# Designing a minibinder for a phosphoglycerate mutase family protein

How can a small protein cover exposed hydrophobic side chains while accommodating the charges around them? That is the problem at this site on a phosphoglycerate mutase family protein from Butyrivibrio proteoclasticus, where methionines, leucines and phenylalanines lie among acidic and basic residues.

Target sequence: MGLVFYEKNREDIMKIYFARHGQTDWNILRKVQGTTDIPLNETGMLQANELCQYLQDNHISFAKIYTSYQIRARQTAQIIDWHFHTGFEVVNGLEEMNLGLFEALDNILEQYDTSSDQNLLIISHGAVIMTLIAMNNNIPFEQSHTIAVENARPIEFTIEELYEIKRRLN

Starting binder, 84 residues: MNKDSKYSEKTQLALFKYFFKLGQSLLESDIDEEVLENEDVQNLIKMFEKYDVDELENLTDEEFEKESKVLSKALKILGEYFFD

Structure prediction before any mutation:
């Protein structure tokens, strides 16, 4: 018993799933999004339904959905919630490239027994998820743009992975 | 609350530096002129002319608050353009 790795199966521990909101007609037309909020387009609604199907096909369950405040994220969450009936909640700090991301995650997690196997779904944004993937895998910044974040695929993190990311940033 | 002039949240500073570098990289890419003409993106370009990433830890609390808003506003635009 010289070196013992403490290890649980991923299926037996709490996971946080991050998923992008679906597409909007927003393209290069956005100047400043201050008071303007663009809803999902037809493709974005299809993507949200595809995400929902992916979650069902892979038997991914979660206790609740959390979403950024943009209408496109809320609509994505609503489409998932129509099938899963978990409820969803808007949380500040989940929007694109927010410096308070980890404070938002800490506040969410305070409501749960993180030693449980209850999962959460977070509807967020592409660069947030790309950044988390890069940090979790020690991918150098210069290579981070090569990470593809698909709309219809959730990205799974354990609580320990998120804590390790936070620890490395400090 | 506490008016300490140093940044007390290491995580926020580290994310700020990471996003600062990401913004520099995105602006080196081919970007439609309409996106570059956006006021928030233009303010980010001015910030990059003013600071190097290694100078960000020396910002006062007031400077950090102001510059982090400049960065966040621009990266919301660029992140949506490139990744959403």
């Amino acid at each position: 018993m010289g070196l013992v790795f403490y290890e649980k199966n991923r299926e037996d521990i709490m996971k946080i799933y991050f998923a992008r909101h679906g597409q909007t007609d927003w393209n290069i037309l956005r100047k400043v999004q201050g008071t303007t909020d663009i809803p999902l387009n037809e493709t974005g609604m299809l993507q949200a339904n595809e995400l929902c199907q992916y979650l069902q096909d892979n038997h991914i369950s979660f206790a609740k959905i959390y979403t950024s405040y943009q209408i496109r994220a809320r609509q994505t969450a609503q489409i998932i919630d129509w099938h899963f009936h978990t409820g969803f909640e808007v949380v500040n700090g989940l929007e694109e490239m927010n410096l308070g991301l980890f404070e938002a995650l800490d506040n969410i997690l305070e409501q749960y027994d993180t030693s449980s196997d209850q999962n959460l779904l977070i509807i967020s944004h592409g660069a947030v998820i790309m950044t988390l993937i890069a940090m979790n895998n020690n991918i150098p910044f210069e290579q981070s743009h090569t990470i593809a974040v698909e709309n219809a695929r959730p990205i799974e993190f354990t609580i320990e992975e998120l804590y390790e990311i936070k620890r490395r940033l400090n | 609350m506490n008016k300490d002039s140093k940044y007390s949240e290491k995580t926020q500073l580290a994310l700020f530096k990471y996003f600062f570098k990401l913004g520099q990289s995105l602006l080196e890419s081919d970007i439609d002129e309409e996106v570059l003409e956006n006021e928030d993106v233009q303010n980010l370009i001015k910030m990059f002319e003013k600071y190097d990433v290694d100078e960000l830890e020396n910002l006062t609390d007031e400077e950090f608050e102001k510059e982090s808003k400049v960065l966040s506003k621009a990266l919301k635009i660029l992140g949506e353009y490139f990744f959403d």

All structures and outcomes here come from a prediction model, and real binding may differ. Each trial edits the binder and is compared with the working design, the best so far, which stays in place unless an edit is carried forward.

## Trial 1

What happens with alanine in place of Gly23, aspartate in place of Glu65 and tyrosine in place of Phe83?

Result: Predicted binding is essentially unchanged. Tyr83 keeps the packing against target Ala127 and Met130 and adds a hydrogen bond to Ser144, without evident benefit. Neither other position makes steady target contact.

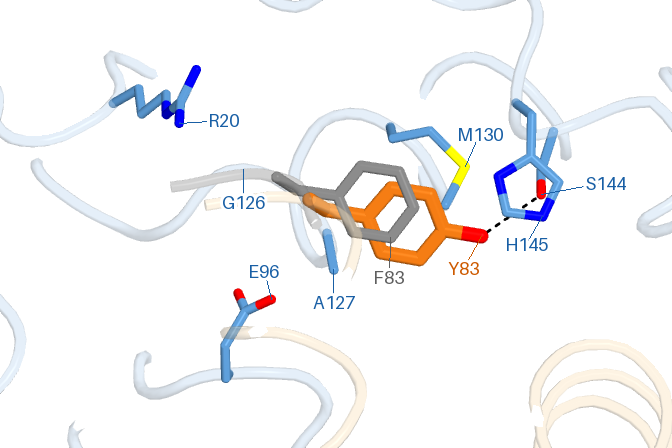
Tyrosine in place of Phe83 near target Ala127, Met130 and Ser144, with the old side chain gray, the new orange and target residues blue. Throughout, dashed lines are the polar contacts of just the one model drawn; the discussion ignores those that don't recur across predictions.

## Trial 2

What does glutamate in place of Phe16 do?

Result: The modelled interface deteriorates sharply, and no reliable binding arrangement emerges. Phe16, in the first helix, rests against target Leu99. A carboxylate probably suits that hydrophobic neighbor poorly.

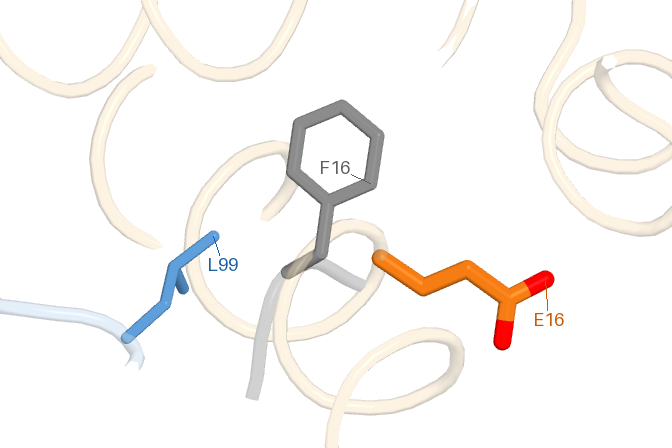
Glutamate in place of Phe16, overlaid on the earlier pose beside target Leu99.

## Trial 3

How does the design fare with isoleucine in place of Leu15 and alanine in place of Ser68?

Result: Predicted binding is improved, and both edits are carried forward. Ile15 meets target Leu99 and Phe102 more lightly than leucine does, while position 68 still just brushes Leu99. Elsewhere, binder Ser5 and Lys6 gain hydrogen bonds to target Glu103. These may help, but neither edit can be credited alone.

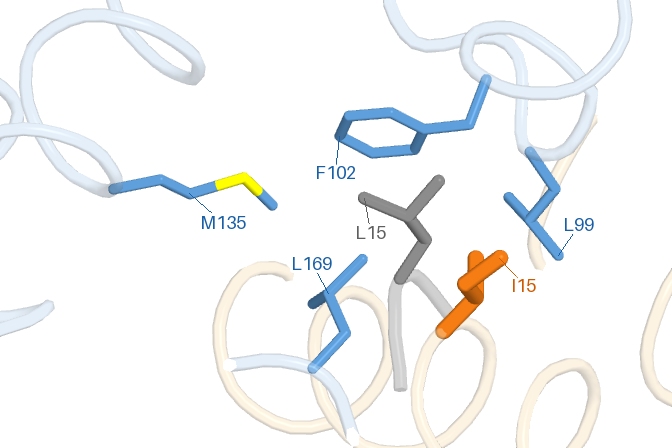
Isoleucine in place of Leu15, with target Leu99, Phe102 and Leu169.

## Trial 4

What follows from phenylalanine in place of Leu26?

Result: The modelled interface improves, and Phe26 joins the working design. Leucine only grazes target Met97 and His145, whereas the ring packs against Met130 and His145. Binder Leu22 also shifts from Met97 to Met130. The larger side chain plausibly fills unused space.

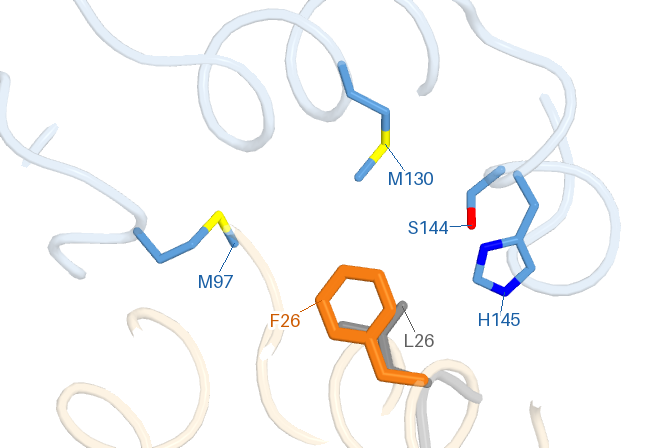
Phenylalanine in place of Leu26, with target Met97, Met130 and His145.

## Trial 5

What about lysine in place of Tyr7 and leucine in place of Tyr18?

Result: Predicted binding is greatly reduced. Tyr7, in the N-terminal loop, packs against target Phe102, Glu103 and Asp106 and forms hydrogen bonds there; lysine finds no steady partner. Leu18 retains contact with target Met135 and Phe141, so position 7 is the likelier cause.

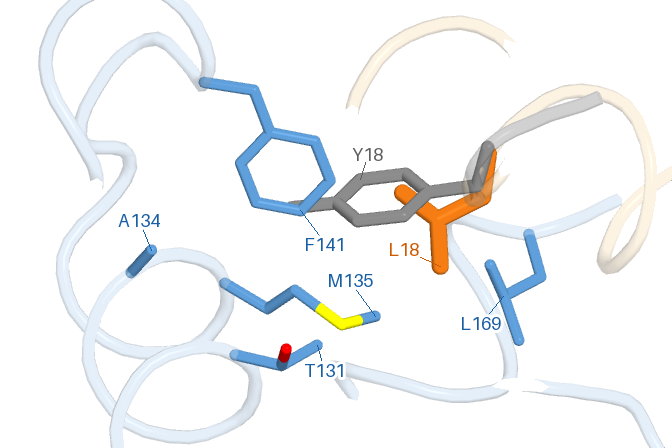
Leucine in place of Tyr18, with target Met135, Phe141 and Leu169.

## Trial 6

What comes of glutamate in place of Lys6 and tryptophan in place of Phe26?

Result: The modelled interface holds about level. Glu6 gives up lysine's contacts, including a salt bridge to target Glu110. Trp26 keeps target Met130, loses His145, and adds Met97 and a hydrogen bond to Ser144. Gains and losses may cancel.

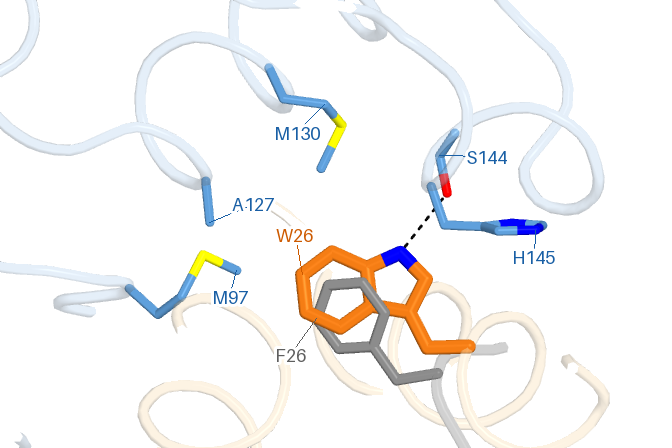
Tryptophan in place of Phe26, with target Met97, Met130 and Ser144.

## Trial 7

How do arginine in place of Tyr7 and alanine in place of Gly79 affect the complex?

Result: The modelled interface deteriorates markedly. The binder shifts, and Arg7 abandons tyrosine's contacts, merely brushing target Asn170. Position 79 has only faint contacts either way. A positive charge at 7 again fails to engage the nearby acids, though Ala79 may share responsibility.

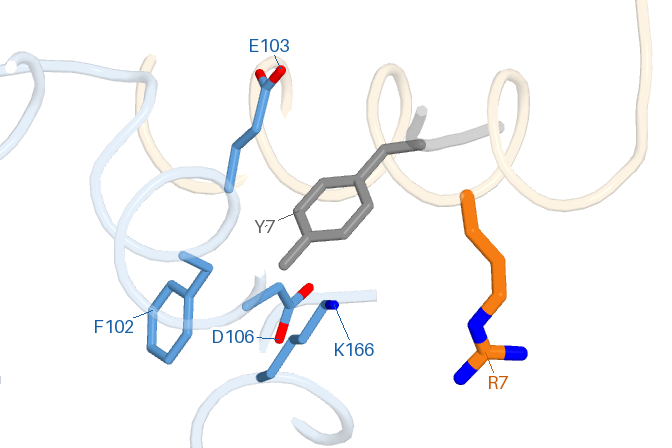
Arginine in place of Tyr7, with target Phe102, Glu103 and Asp106.

## Trial 8

What is the effect of serine in place of Thr60?

Result: Predicted binding is about the same. Neither side chain at this loop position steadily touches the target, so removing a methyl group probably matters little.

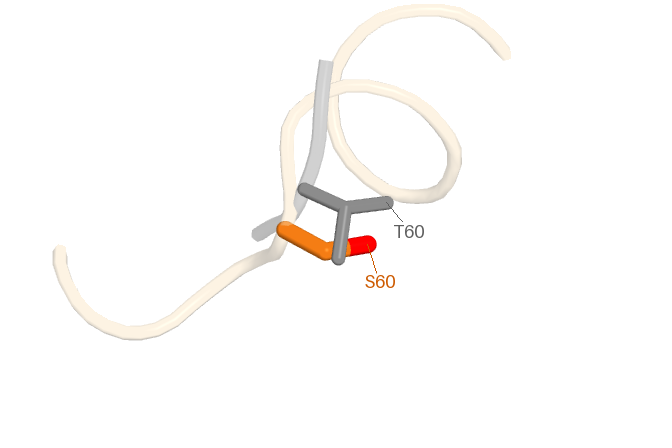
Serine in place of Thr60, with no target residue close enough to draw.

## Trial 9

What happens with tyrosine in place of Lys10, glutamate in place of Lys76 and lysine in place of Ile77?

Result: Predicted binding is reduced. Tyr10 packs against target Asn170, and Glu76 trades contacts with target Gly34 and Glu96 for a salt bridge to Arg72. Lys77 replaces isoleucine's packing on target Val32 with a hydrogen bond to its backbone. The binder shifts, and the new contacts apparently fail to repay those lost.

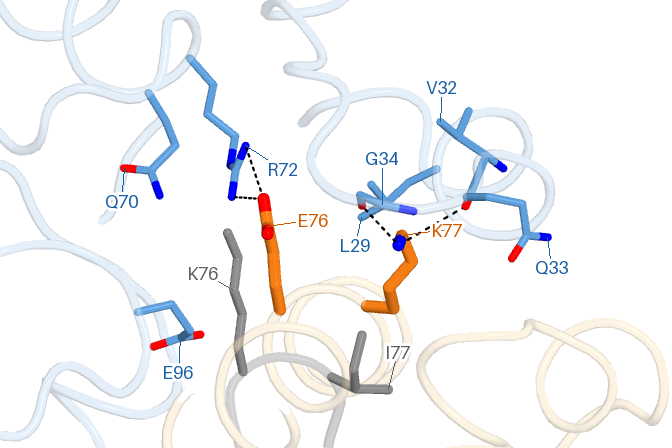
Glutamate in place of Lys76 and lysine in place of Ile77, with target Val32, Arg72 and Glu96.

## Trial 10

What do proline in place of Tyr18 and leucine in place of Phe19 do together?

Result: The modelled interface deteriorates severely. Pro18 loses target Met135, Leu19 loses Leu99 and Thr131, and binder Lys21 and Ser25 stop packing against target Phe141. Proline cannot donate a backbone hydrogen bond and may distort the first helix, although the edits are not tested separately.

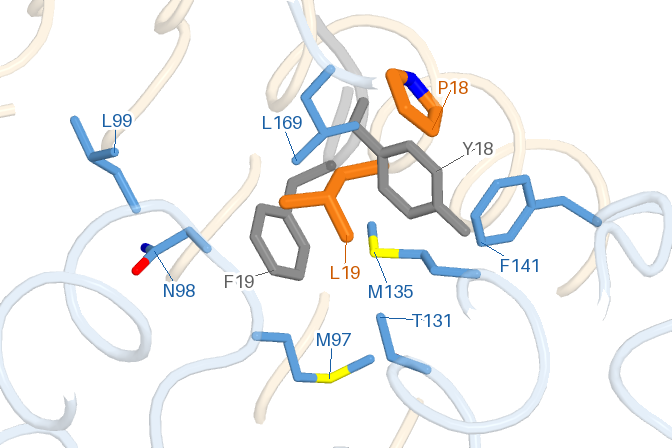
Proline in place of Tyr18 and leucine in place of Phe19, with target Met97, Met135 and Phe141.

## Trial 11

What about glutamine in place of Ile15 and glutamate in place of Lys21?

Result: Predicted binding is much reduced. Yet Gln15 hydrogen-bonds to the backbone of target Leu99 and packs against Phe102 and Leu169, while Glu21 keeps Phe141. These contacts do not explain the drop; the cost of burying a polar amide might.

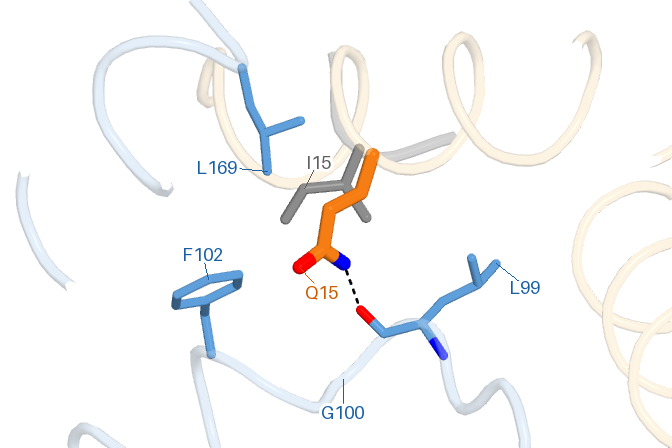
Glutamine in place of Ile15, with target Leu99, Phe102 and Leu169.

## Trial 12

How does the binder respond to tyrosine in place of Lys10 and lysine in place of Phe83?

Result: Predicted binding is sharply reduced, with no dependable docking arrangement. Tyr10 still allows docking in trial 9, so suspicion falls on Lys83, which puts a charge where a ring lies against target Ala127 and Met130.

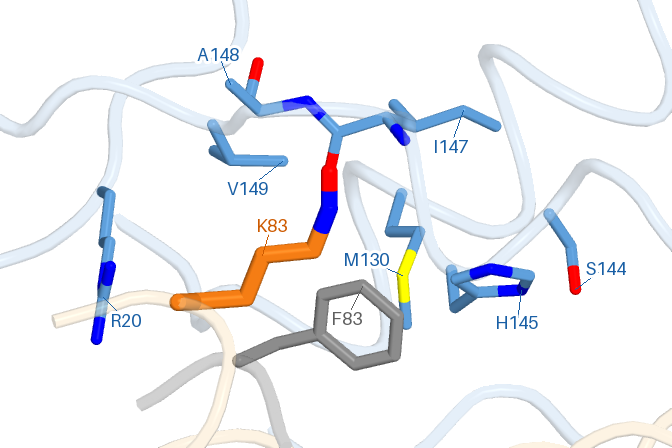
Lysine in place of Phe83, with target Arg20, Met130 and His145.

## Trial 13

What does alanine in place of Ser25 change?

Result: Predicted binding is practically unchanged. Alanine loses serine's hydrogen bond to the backbone of target Phe141 but still packs against that residue, so the hydroxyl appears dispensable.

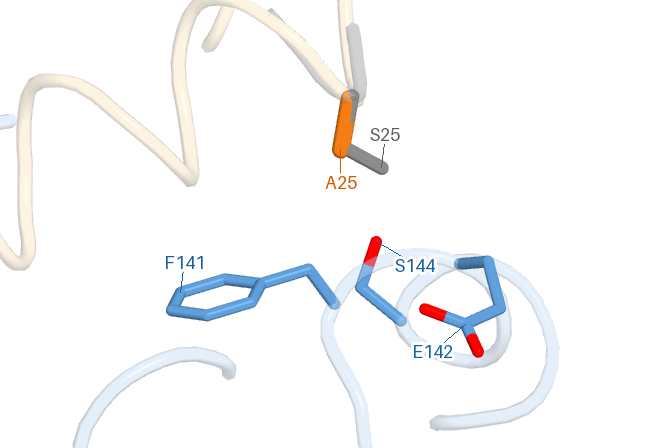
Alanine in place of Ser25, with target Phe141, Glu142 and Ser144.

## Trial 14

What follows from lysine in place of Tyr7 and alanine in place of Leu22?

Result: The modelled interface deteriorates greatly. Lys7 again has no steady partner, and Ala22 is too short to reproduce leucine's packing against target Met130 and Phe141. Either loss could contribute.

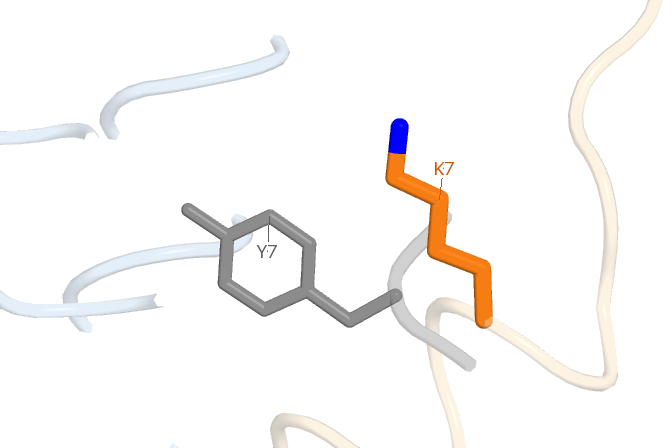
Lysine in place of Tyr7, with the old binder overlaid on the new pose and no target residue close enough to draw.

## Trial 15

What comes of glutamine in place of Lys21, valine in place of Ile77 and glycine in place of Asp84?

Result: The modelled interface is comparable. Gln21 and Val77 preserve packing against target Phe141 and Val32, respectively. Gly84 loses a salt bridge to target Arg20 but also removes a negative charge near Glu96, possibly an even trade.

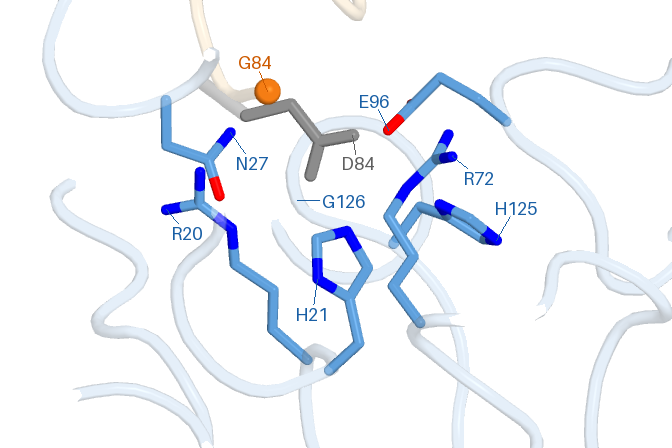
Glycine in place of Asp84, with target Arg20, Asn27 and Glu96.

## Trial 16

What happens with asparagine in place of Thr11, methionine in place of Phe19 and leucine in place of Phe82?

Result: Predicted binding is heavily reduced. Asn11 loses threonine's hydrogen bond to target Asn170. Met19 keeps Met97 but loses Leu99 and Thr131, and Leu82 drops a faint contact with His145. With all three positions losing contact, no single cause stands out.

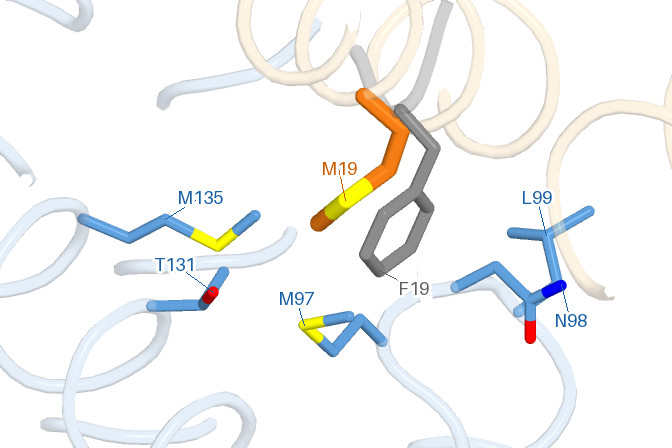
Methionine in place of Phe19, with target Met97, Leu99 and Thr131.

## Trial 17

How do asparagine in place of Phe19 and methionine in place of Phe83 fare?

Result: Predicted binding is roughly unchanged. Met83 reproduces the ring's contacts, including target Ala127 and Met130. Asn19 exchanges hydrophobic packing for contact with target Asn98 and a hydrogen bond to the Met97 backbone. Losing the ring at 19 is therefore unlikely to explain trials 10 and 16 by itself.

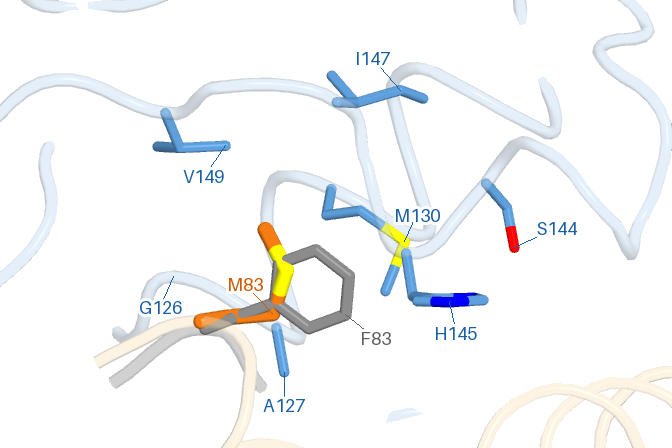
Methionine in place of Phe83, with target Ala127, Met130 and His145.

## Trial 18

What about histidine in place of Ser5, leucine in place of Tyr7 and methionine in place of Asp84?

Result: The modelled interface improves, and all three edits are carried forward. His5 keeps the hydrogen bond to target Glu103. Leu7 gives up tyrosine's contacts but packs against target Lys166. Met84 leaves Arg20, removes the charge near Glu96, and lies against target Arg30, Lys31 and Val32. Fresh packing at both ends may explain the gain, though no edit is isolated.

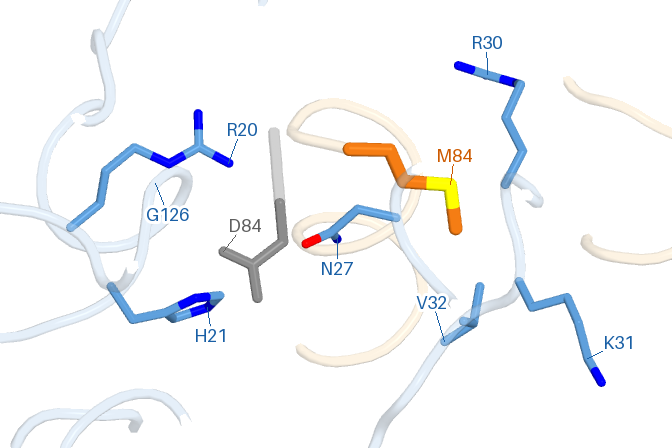
Methionine in place of Asp84, with target Arg30, Lys31 and Val32.

## What this target wants from a binder

The best design combines the edits of trials 3, 4 and 18. Its modelled interface is confidently predicted and greatly improved over the start.

Final sequence: MNKDHKLSEKTQLAIFKYFFKLGQSFLESDIDEEVLENEDVQNLIKMFEKYDVDELENLTDEEFEKEAKVLSKALKILGEYFFM

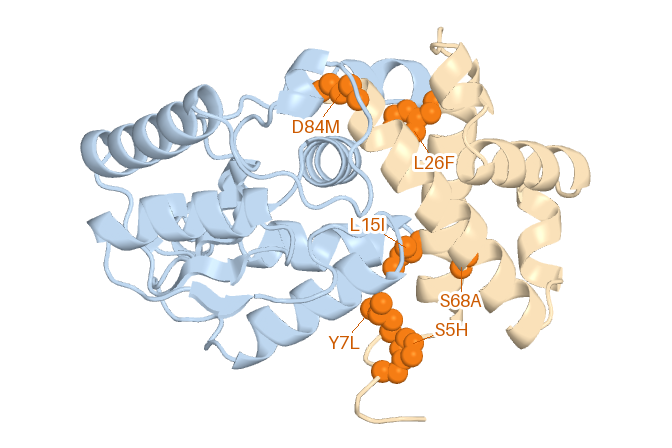
The final complex, with the target pale blue, the binder pale orange and side chains that differ from the start as orange spheres.

The predictions favor a largely hydrophobic face on the binder's first helix. Ile15 meets target Leu99 and Phe102, Tyr18 and Leu22 flank target Phe141, and Phe26, the clearest isolated gain, covers Met130 and His145. Binder Phe19 packs broadly, though asparagine is tolerated there alongside Met83.

Toward the C-terminus, the predictions favor a branched hydrophobic residue at 77 against target Val32 and an aromatic residue or methionine at 83. Methionine at 84 and leucine at 7 suit the best design. Polar support includes binder His5 with target Glu103, Thr11 with Asn170, and Glu80 with Arg72.

The predictions argue most directly against glutamate at 16. From combined edits, they also caution against lysine at 83, positive charge at 7, proline at 18, glutamine at 15 and alanine at 22. An added hydrogen bond or salt bridge does not by itself ensure improved predicted binding.